Q: A glutamate on one helix of the target, an Archaeoglobaceae HEPN domain-containing protein, meets a tyrosine, an arginine and two leucines of a nanobody binder. What does the surface around it want?

The target is: MEKAKIWLERAKADLKSAEVLIEVVPADSVYHSQQAVEKAIKAALSVKGIEVKEHRVSGLFYDEFVVLFPELEEIYGIAVELEKHWLKSRYPIDYSRGVWDPLRAYSPKDAESFFEMAKTFVLTLEEFLVREFGLKVNMKGEF

The starting nanobody is: DVQLQASGGGSVQAGGSLRLSCVASQNLDSIRAIGWYRQVPGSQRERVALIVKDYGIYAGSVEGRFTISRDNAKNSIYLQMNNLKPEDSAVYYCRALLSLVYWGQGTQVTVSS

The predicted pose of the binder on its target:
């Protein structure tokens, strides 16, 4: 339970970073949005005593939570979508017609879209963990 | 509780278009996400499209052909389905994400070859 709270606090910190970066550095906003979702999933896994260090955790989230709690299906869709951007938001990537450049590839509108998805994910999963697992959360750090 | 009413299904030939509607009993601003799902008898439901605020997410099989949208004034979510294929034949459902899972009644879509 203590680790799950810390993971969620870190996820909310990523949401704050993502929000302020939307217009300034959209790629970094997308990075923080993806990180927020990843950390929220790690919070849920830690409630079950599962510790992982990898970045692609949506499959494990599905197996451990979504299968048992179909109400999570929509936020699973968000996790899958944002997980595509783990590498793309951070690194140049070669392809047949050139190089993917994260700093020029994401618009502020893209960043806002991913931020709203990440915010929905984190808030929904937090409420679920409070309701289903009795997680205690710090209301002073509201988002 | 949220009540959802889905409509707009029907029969079309392959390559045709249909527009599905889902009308919510509550203001859409209170709903975090709304999705369209489809089910063929004997199969599990699959997520076709999801809208978060004004941003859509699509299954790979329908990307580029289907568009999800919302009209808050009418409390409505739409699924515009273009270039329909026989494999799109299914019962289509809408579902709202809140603390309660609520399925609308399904609407049949049939695509003839």
């Amino acid at each position: 339970m203590e680790k799950a709270k810390i993971w969620l606090e870190r996820a909310k910190a990523d949401l704050k970073s993502a929000e302020v970066l939307i217009e300034v550095v959209p790629a970094d906003s997308v990075y923080h949005s993806q990180q927020a979702v990843e950390k929220a999933i790690k919070a849920a896994l830690s409630v079950k005593g599962i510790e992982v260090k990898e970045h692609r955790v949506s499959g494990l989230f599905y197996d451990e939570f979504v299968v048992l709690f179909p109400e999570l299906e929509e936020i699973y869709g968000i996790a899958v979508e944002l997980e595509k951007h783990w590498l793309k938001s951070r690194y140049p990537i070669d392809y047949s017609r050139g190089v993917w450049d994260p700093l020029r590839a994401y618009s502020p509108k893209d960043a806002e879209s991913f931020f709203e998805m990440a915010k929905t994910f984190v808030l929904t999963l937090e409420e679920f963990l409070v309701r289903e697992f009795g997680l205690k959360v710090n209301m002073k750090g509201e988002f | 509780d949220v009540q959802l009413q889905a409509s707009g299904g029907g029969s079309v030939q392959a390559g045709g278009s249909l527009r599905l509607s889902c009308v919510a009993s509550q203001n859409l601003d209170s709903i975090r996400a709304i999705g369209w799902y489809r089910q063929v008898p004997g199969s599990q439901r699959e997520r076709v499209a999801l809208i978060v605020k004004d941003y859509g997410i699509y299954a790979g099989s329908v990307e580029g052909r289907f568009t999800i949208s919302r009209d808050n004034a009418k409390n409505s979510i739409y699924l515009q389905m273009n270039n329909l294929k026989p494999e799109d034949s299914a019962v289509y459902y809408c579902r709202a994400l809140l603390s309660l899972v609520y399925w609308g009644q399904g609407t049949q879509v049939t695509v003839s070859s």

A: That is target E74, in a helical patch where glutamates surround the nonpolar I78 and M117. Every structure and outcome here comes from computational prediction, with no assay behind it. Numbering is sequential along each chain, not by an antibody scheme. Each round mutates the parent sequence, the best binder so far.

Q: Are R32H, L50N and Y55W likely to strengthen binding?

A: No, they are predicted to weaken it greatly. In the parent sequence, R32 of CDR1 forms a salt bridge with target E127, while in CDR2, L50 rests against target E74 and Y55 against S113 and E116. The variant has no reliable pose. Losing the arginine's charge may hurt, but no mutation is tested alone.

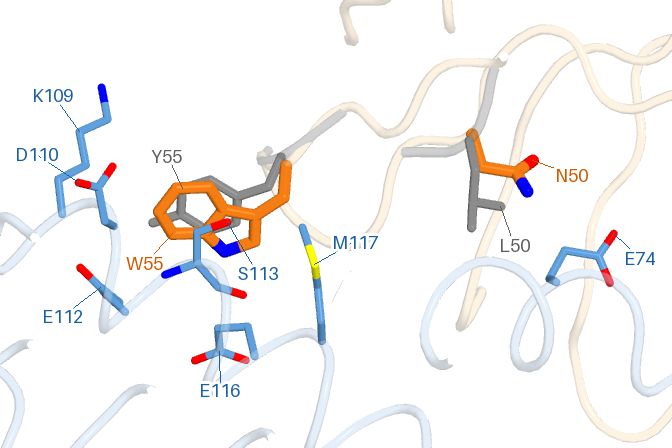
Y55W and L50N overlaid on the parent's pose near target E74, S113 and E116, with old side chains gray, new ones orange and target residues blue. Here and below, any dashes link polar atoms that lie close in one sampled model; some don't hold up in repeat predictions, and the text doesn't count them.

Q: Do L50G and R95Y make the nanobody bind better?

A: No, it is predicted to bind worse. R95 in CDR3 pairs with target E74 and hydrogen bonds to the backbone of P70. The new contacts are uncertain, but tyrosine cannot supply that charge, and glycine removes the leucine side chain lying against the same glutamate.

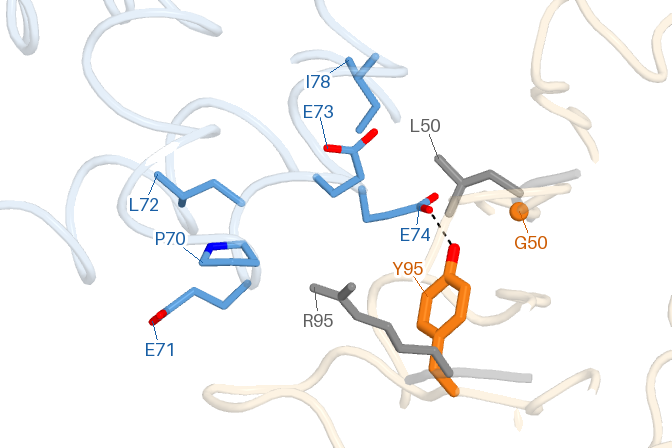
R95Y and L50G beside target P70, E74 and I78.

Q: What would you expect R95K and L97F to do to binding?

A: I would expect them to weaken it. Lysine keeps the charge but lacks arginine's branched hydrogen-bonding head, and phenylalanine may crowd the spot where CDR3's L97 meets target E74 and T124. Without a dependable pose, both explanations are inferences.

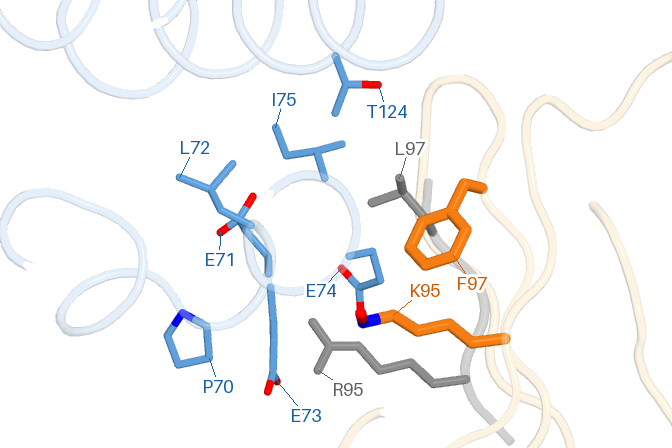
L97F and R95K beside target P70, E74 and T124.

Q: V52G, Y55H and S99W would impair recognition. True?

A: True, and severely, by prediction. V52 in CDR2 covers target I78 and M117, which glycine would presumably leave exposed. Y55 also gets a smaller ring, and CDR3's S99, which only grazes target E71 and R131, becomes bulky. The variant cannot be placed with confidence.

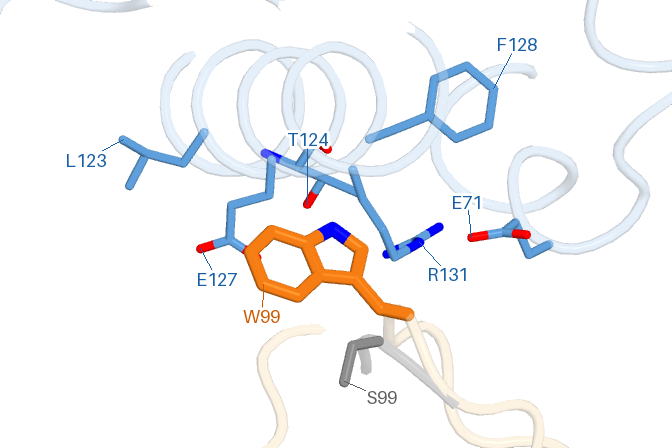
S99W overlaid on the parent's pose near target E71, E127 and R131.

Q: With L50I, V52F and I57V, does the binder become less sticky?

A: Yes, it is predicted to be less sticky. These CDR2 positions lie against target E74, I78, E81 and M117. All stay hydrophobic, yet no clear pose emerges, which suggests that size and branching matter here too.

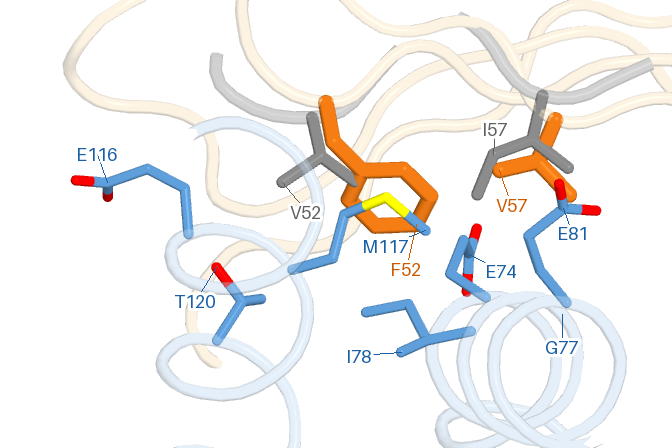
V52F and I57V beside target I78, E81 and M117.

Q: Are R32Y, K53S and L97F likely to strengthen binding?

A: No, predicted binding falls sharply. The parent's R32 and CDR2's K53 form salt bridges with target E127 and E116, respectively. The variant's placement is unresolved, but removing two positive charges probably suits this acidic surface poorly, and F97 may add crowding.

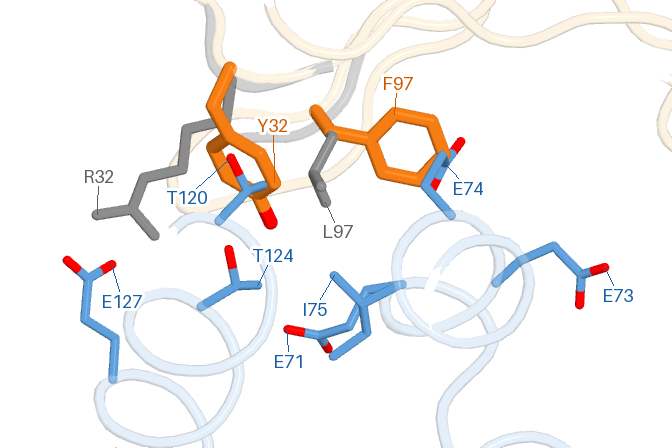
R32Y and L97F overlaid on the parent's pose near target E74, T124 and E127.

Q: Do I57S and L97N make it bind better?

A: Yes, predicted binding rises greatly, and this becomes the parent sequence. S57 keeps contact with target E81 but releases I78 and M117. N97 hydrogen bonds to target T124, where leucine simply leaned on T124 and E74. Binder L50 now reaches target G77 and I78, and V52 reaches E116, although R32 loses its bond to T124 and V101 leaves E71. Smaller or more polar residues may let CDR2 settle closer, but neither mutation can take sole credit.

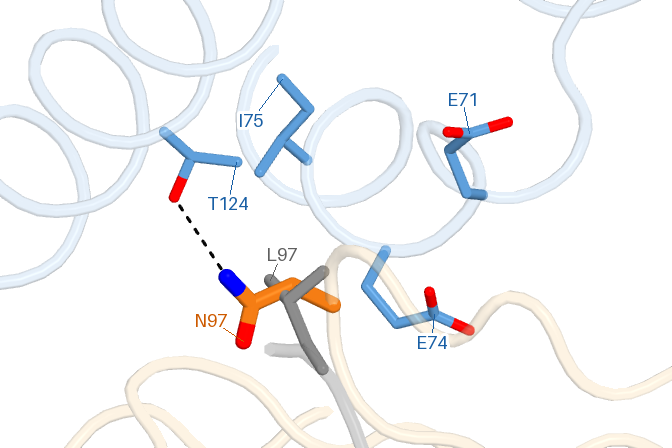
L97N beside target E74, I75 and T124.

Q: What would you expect from G35F, V52L and Y55F?

A: Much weaker predicted binding, with no trustworthy pose. G35 in CDR1 just brushes target E74, so a ring may not fit there. Leucine may overfill V52's place by target I78 and M117, and F55 lacks the hydroxyl that presumably makes Y55's hydrogen bond to target E112.

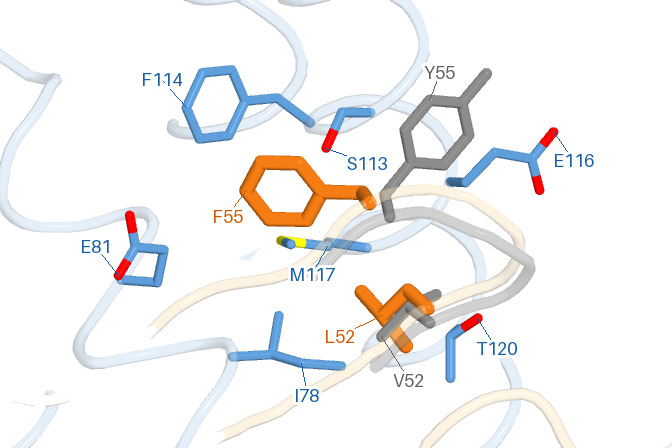
Y55F and V52L overlaid on the parent's pose near target I78, S113 and M117.

Q: L50P, K53R and N97R would impair recognition. True?

A: True, the predicted loss is large. Proline could distort the strand holding L50 against target E74, G77 and I78, and arginine may be too long to replace N97's bond to target T124. R53 keeps the charge facing target E116, but the variant's contacts cannot be read reliably.

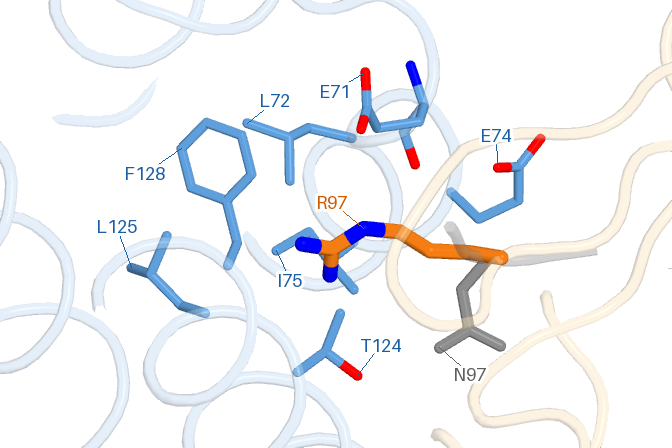
N97R overlaid on the parent's pose near target E74, I75 and T124.

Q: With I34F, G56P and V101A, does it become less sticky?

A: No, it is predicted to be stickier, and all three carry forward. None of the old residues touches the target steadily. Now F34 in CDR1 skims target E74 and A101 in CDR3 meets P70, while CDR2's P56 has no steady partner. Binder R32 gains a salt bridge to target E116 and trades packing for a hydrogen bond at T120, while Y37 and V52 lose some packing. The benefit may come indirectly, through loop shape.

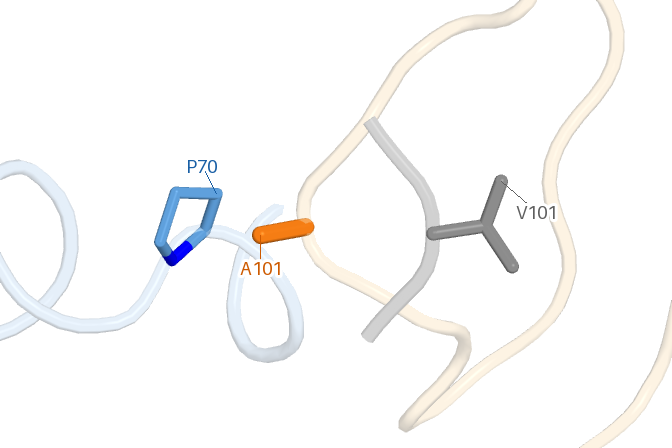
V101A beside target P70, with the old binder overlaid on the new pose.

Q: Are F34Y and L98I likely to strengthen binding?

A: No, the prediction is weaker binding. Y34 skims target E74 as before. CDR3's L98 shares a backbone hydrogen bond with target E71 and touches T124, whereas I98 holds neither. Binder N97 also loses its bond to T124, and R32 its links to E116 and T120. Branching next to the backbone may shift the loop, though Y34 could contribute.

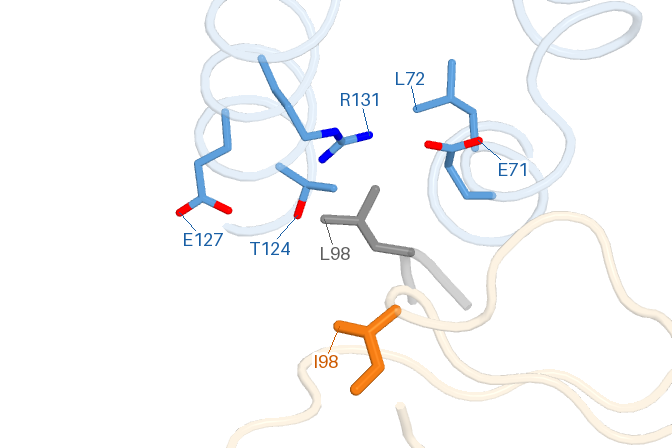
L98I beside target E71, T124 and E127.

Q: Do K53P, N97L and L98K make it bind better?

A: No, it is predicted to bind far worse, with no settled pose. Proline removes K53's salt bridge to target E116 and may bend CDR2. Leucine cannot make N97's side-chain bond to target T124, and lysine changes L98's contact with that threonine. Their shares of the damage are unclear.

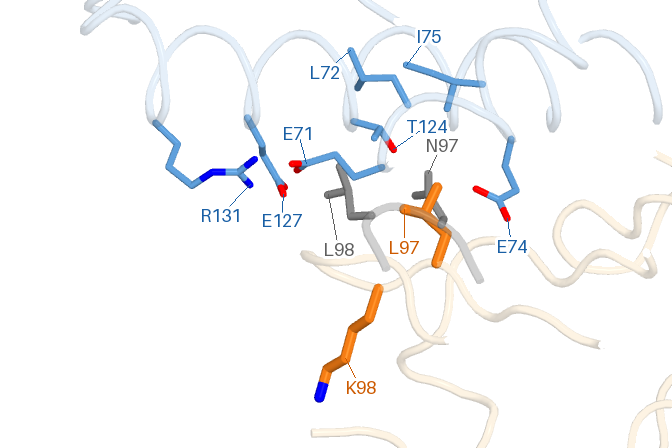
N97L and L98K beside target E71, T124 and E127.

Q: What would you expect S30T and N97L to do?

A: Next to nothing, by prediction, so the parent sequence stays. Position 30 in CDR1 has no steady contact either way. L97 exchanges the hydrogen bond for packing against target E74, I75 and T124, and binder R32 loses its bond to T120. Leucine therefore seems tolerable here, hinting that I57S mattered in the earlier gain.

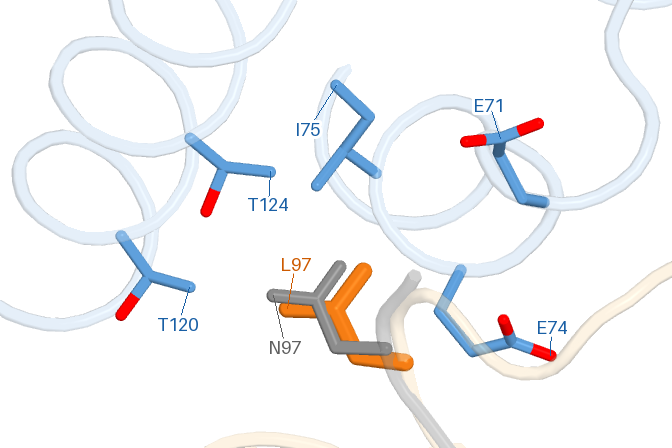
N97L beside target E74, I75 and T124.

Q: S30T, A101V and Y102H would impair recognition. True?

A: Not true; predicted recognition improves, giving a new parent sequence. Restoring V101 gives up target P70, which its CDR3 neighbour H102 now touches, unlike the old tyrosine. T30 stays out of steady contact. Binder L100 gains target E71, while R32 loses its polar links to E116 and T120 and simply rests against T120. These exchanges do not clearly explain the gain.

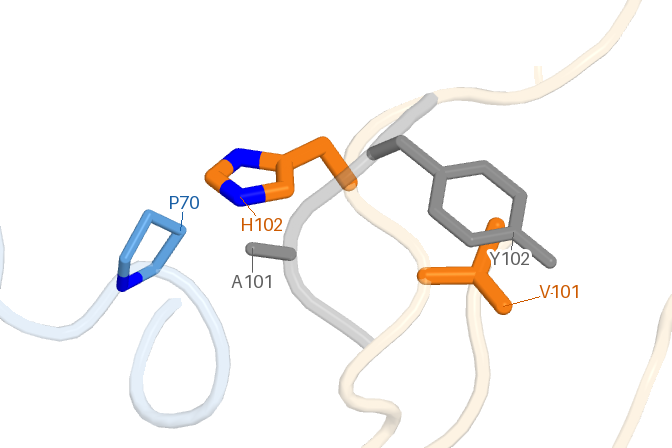
A101V and Y102H beside target P70, with the old binder overlaid on the new pose.

Q: With L50F, V52L and L98Y, does it become less sticky?

A: Yes, far less sticky in the prediction. L50 fits against target E74, G77 and I78, V52 against I78, M117 and T120, and L98 against T124. Every replacement is larger, so crowding is plausible, although there is no firm pose to confirm it.

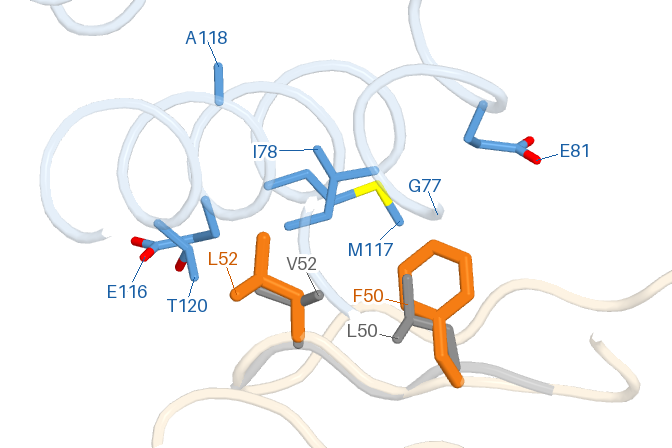
V52L and L50F overlaid on the parent's pose near target G77, I78 and M117.

Q: Are V52T, N97G and L98M likely to strengthen binding?

A: No, they are predicted to weaken it drastically, leaving the pose uncertain. Threonine has valine's shape but would bring a hydroxyl to the nonpolar target I78 and M117. Glycine removes N97's bond to target T124 and may loosen CDR3, where a flexible methionine also replaces L98.

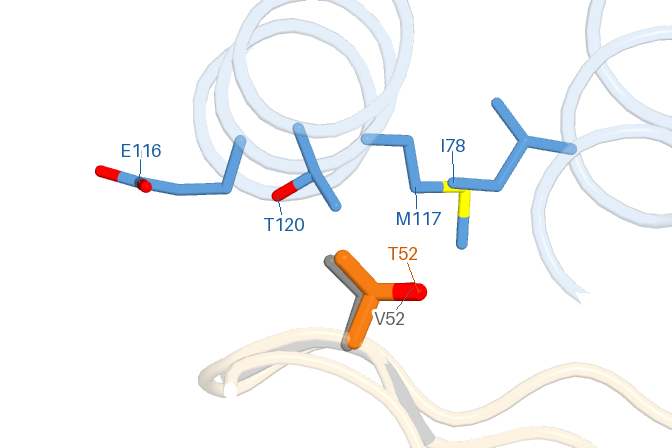
V52T overlaid on the parent's pose near target I78, M117 and T120.

Q: Do L98R and H102K make it bind better?

A: Yes, predicted binding goes up, and both are kept. R98 preserves the backbone bond to target E71 and the contact with T124, and adds a salt bridge to E127. K102 still touches target P70. Binder R32 gives up packing at T120 and engages E116's side chain and backbone, though near the like-charged target K119. Added positive charge probably suits this acidic patch, but the two mutations are not separated.

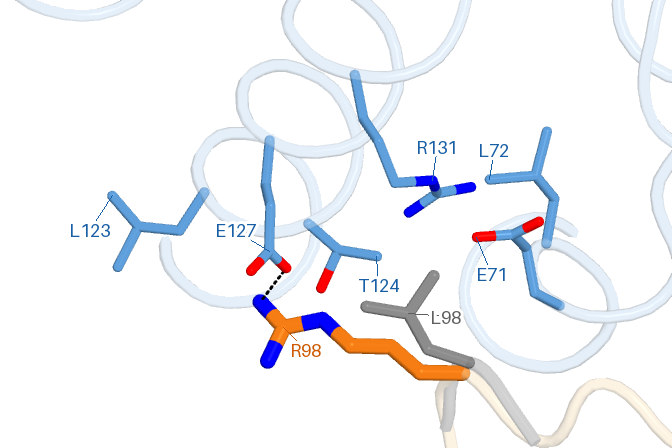
L98R beside target E71, T124 and E127.

Q: Which design is best overall?

A: That last one, with a confidently modelled interface and far better predicted binding than the start. It carries S30T, I34F, G56P, I57S, L97N, L98R and Y102K.

Its sequence is: DVQLQASGGGSVQAGGSLRLSCVASQNLDTIRAFGWYRQVPGSQRERVALIVKDYPSYAGSVEGRFTISRDNAKNSIYLQMNNLKPEDSAVYYCRANRSLVKWGQGTQVTVSS

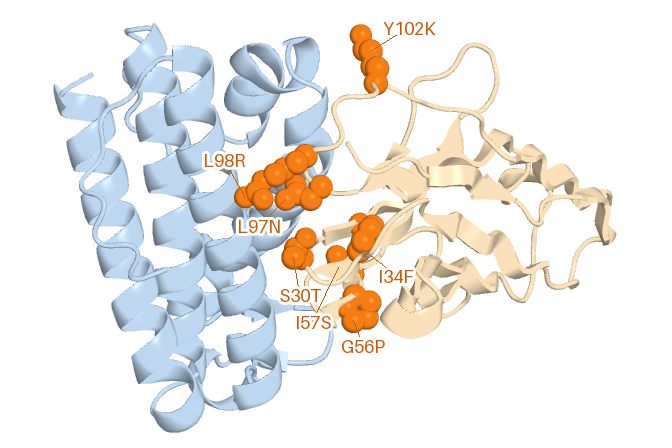
The final complex, with the target pale blue, the binder pale orange and side chains that differ from the start as orange spheres.

Q: So what does this target want from a binder?

A: The predictions favor positive side chains facing its glutamates: binder R95 at E74, R32 and K53 at E116, and R98 at E127. They favor modest aliphatic residues, L50 and V52, over target G77, I78 and M117, with a small S57 beside E81. Hydrogen bonds run from binder Y37 to target E74, Y55 to E112, N97 to T124 and the CDR3 backbone to E71, though leucine also seems acceptable at 97.

They disfavor stripping those positive charges, and enlarging, hollowing out or adding polarity to positions 50 and 52. Even similar replacements, such as R95K and L98I, appear in poorer variants. Since every round combines mutations, these preferences are inferences about each position.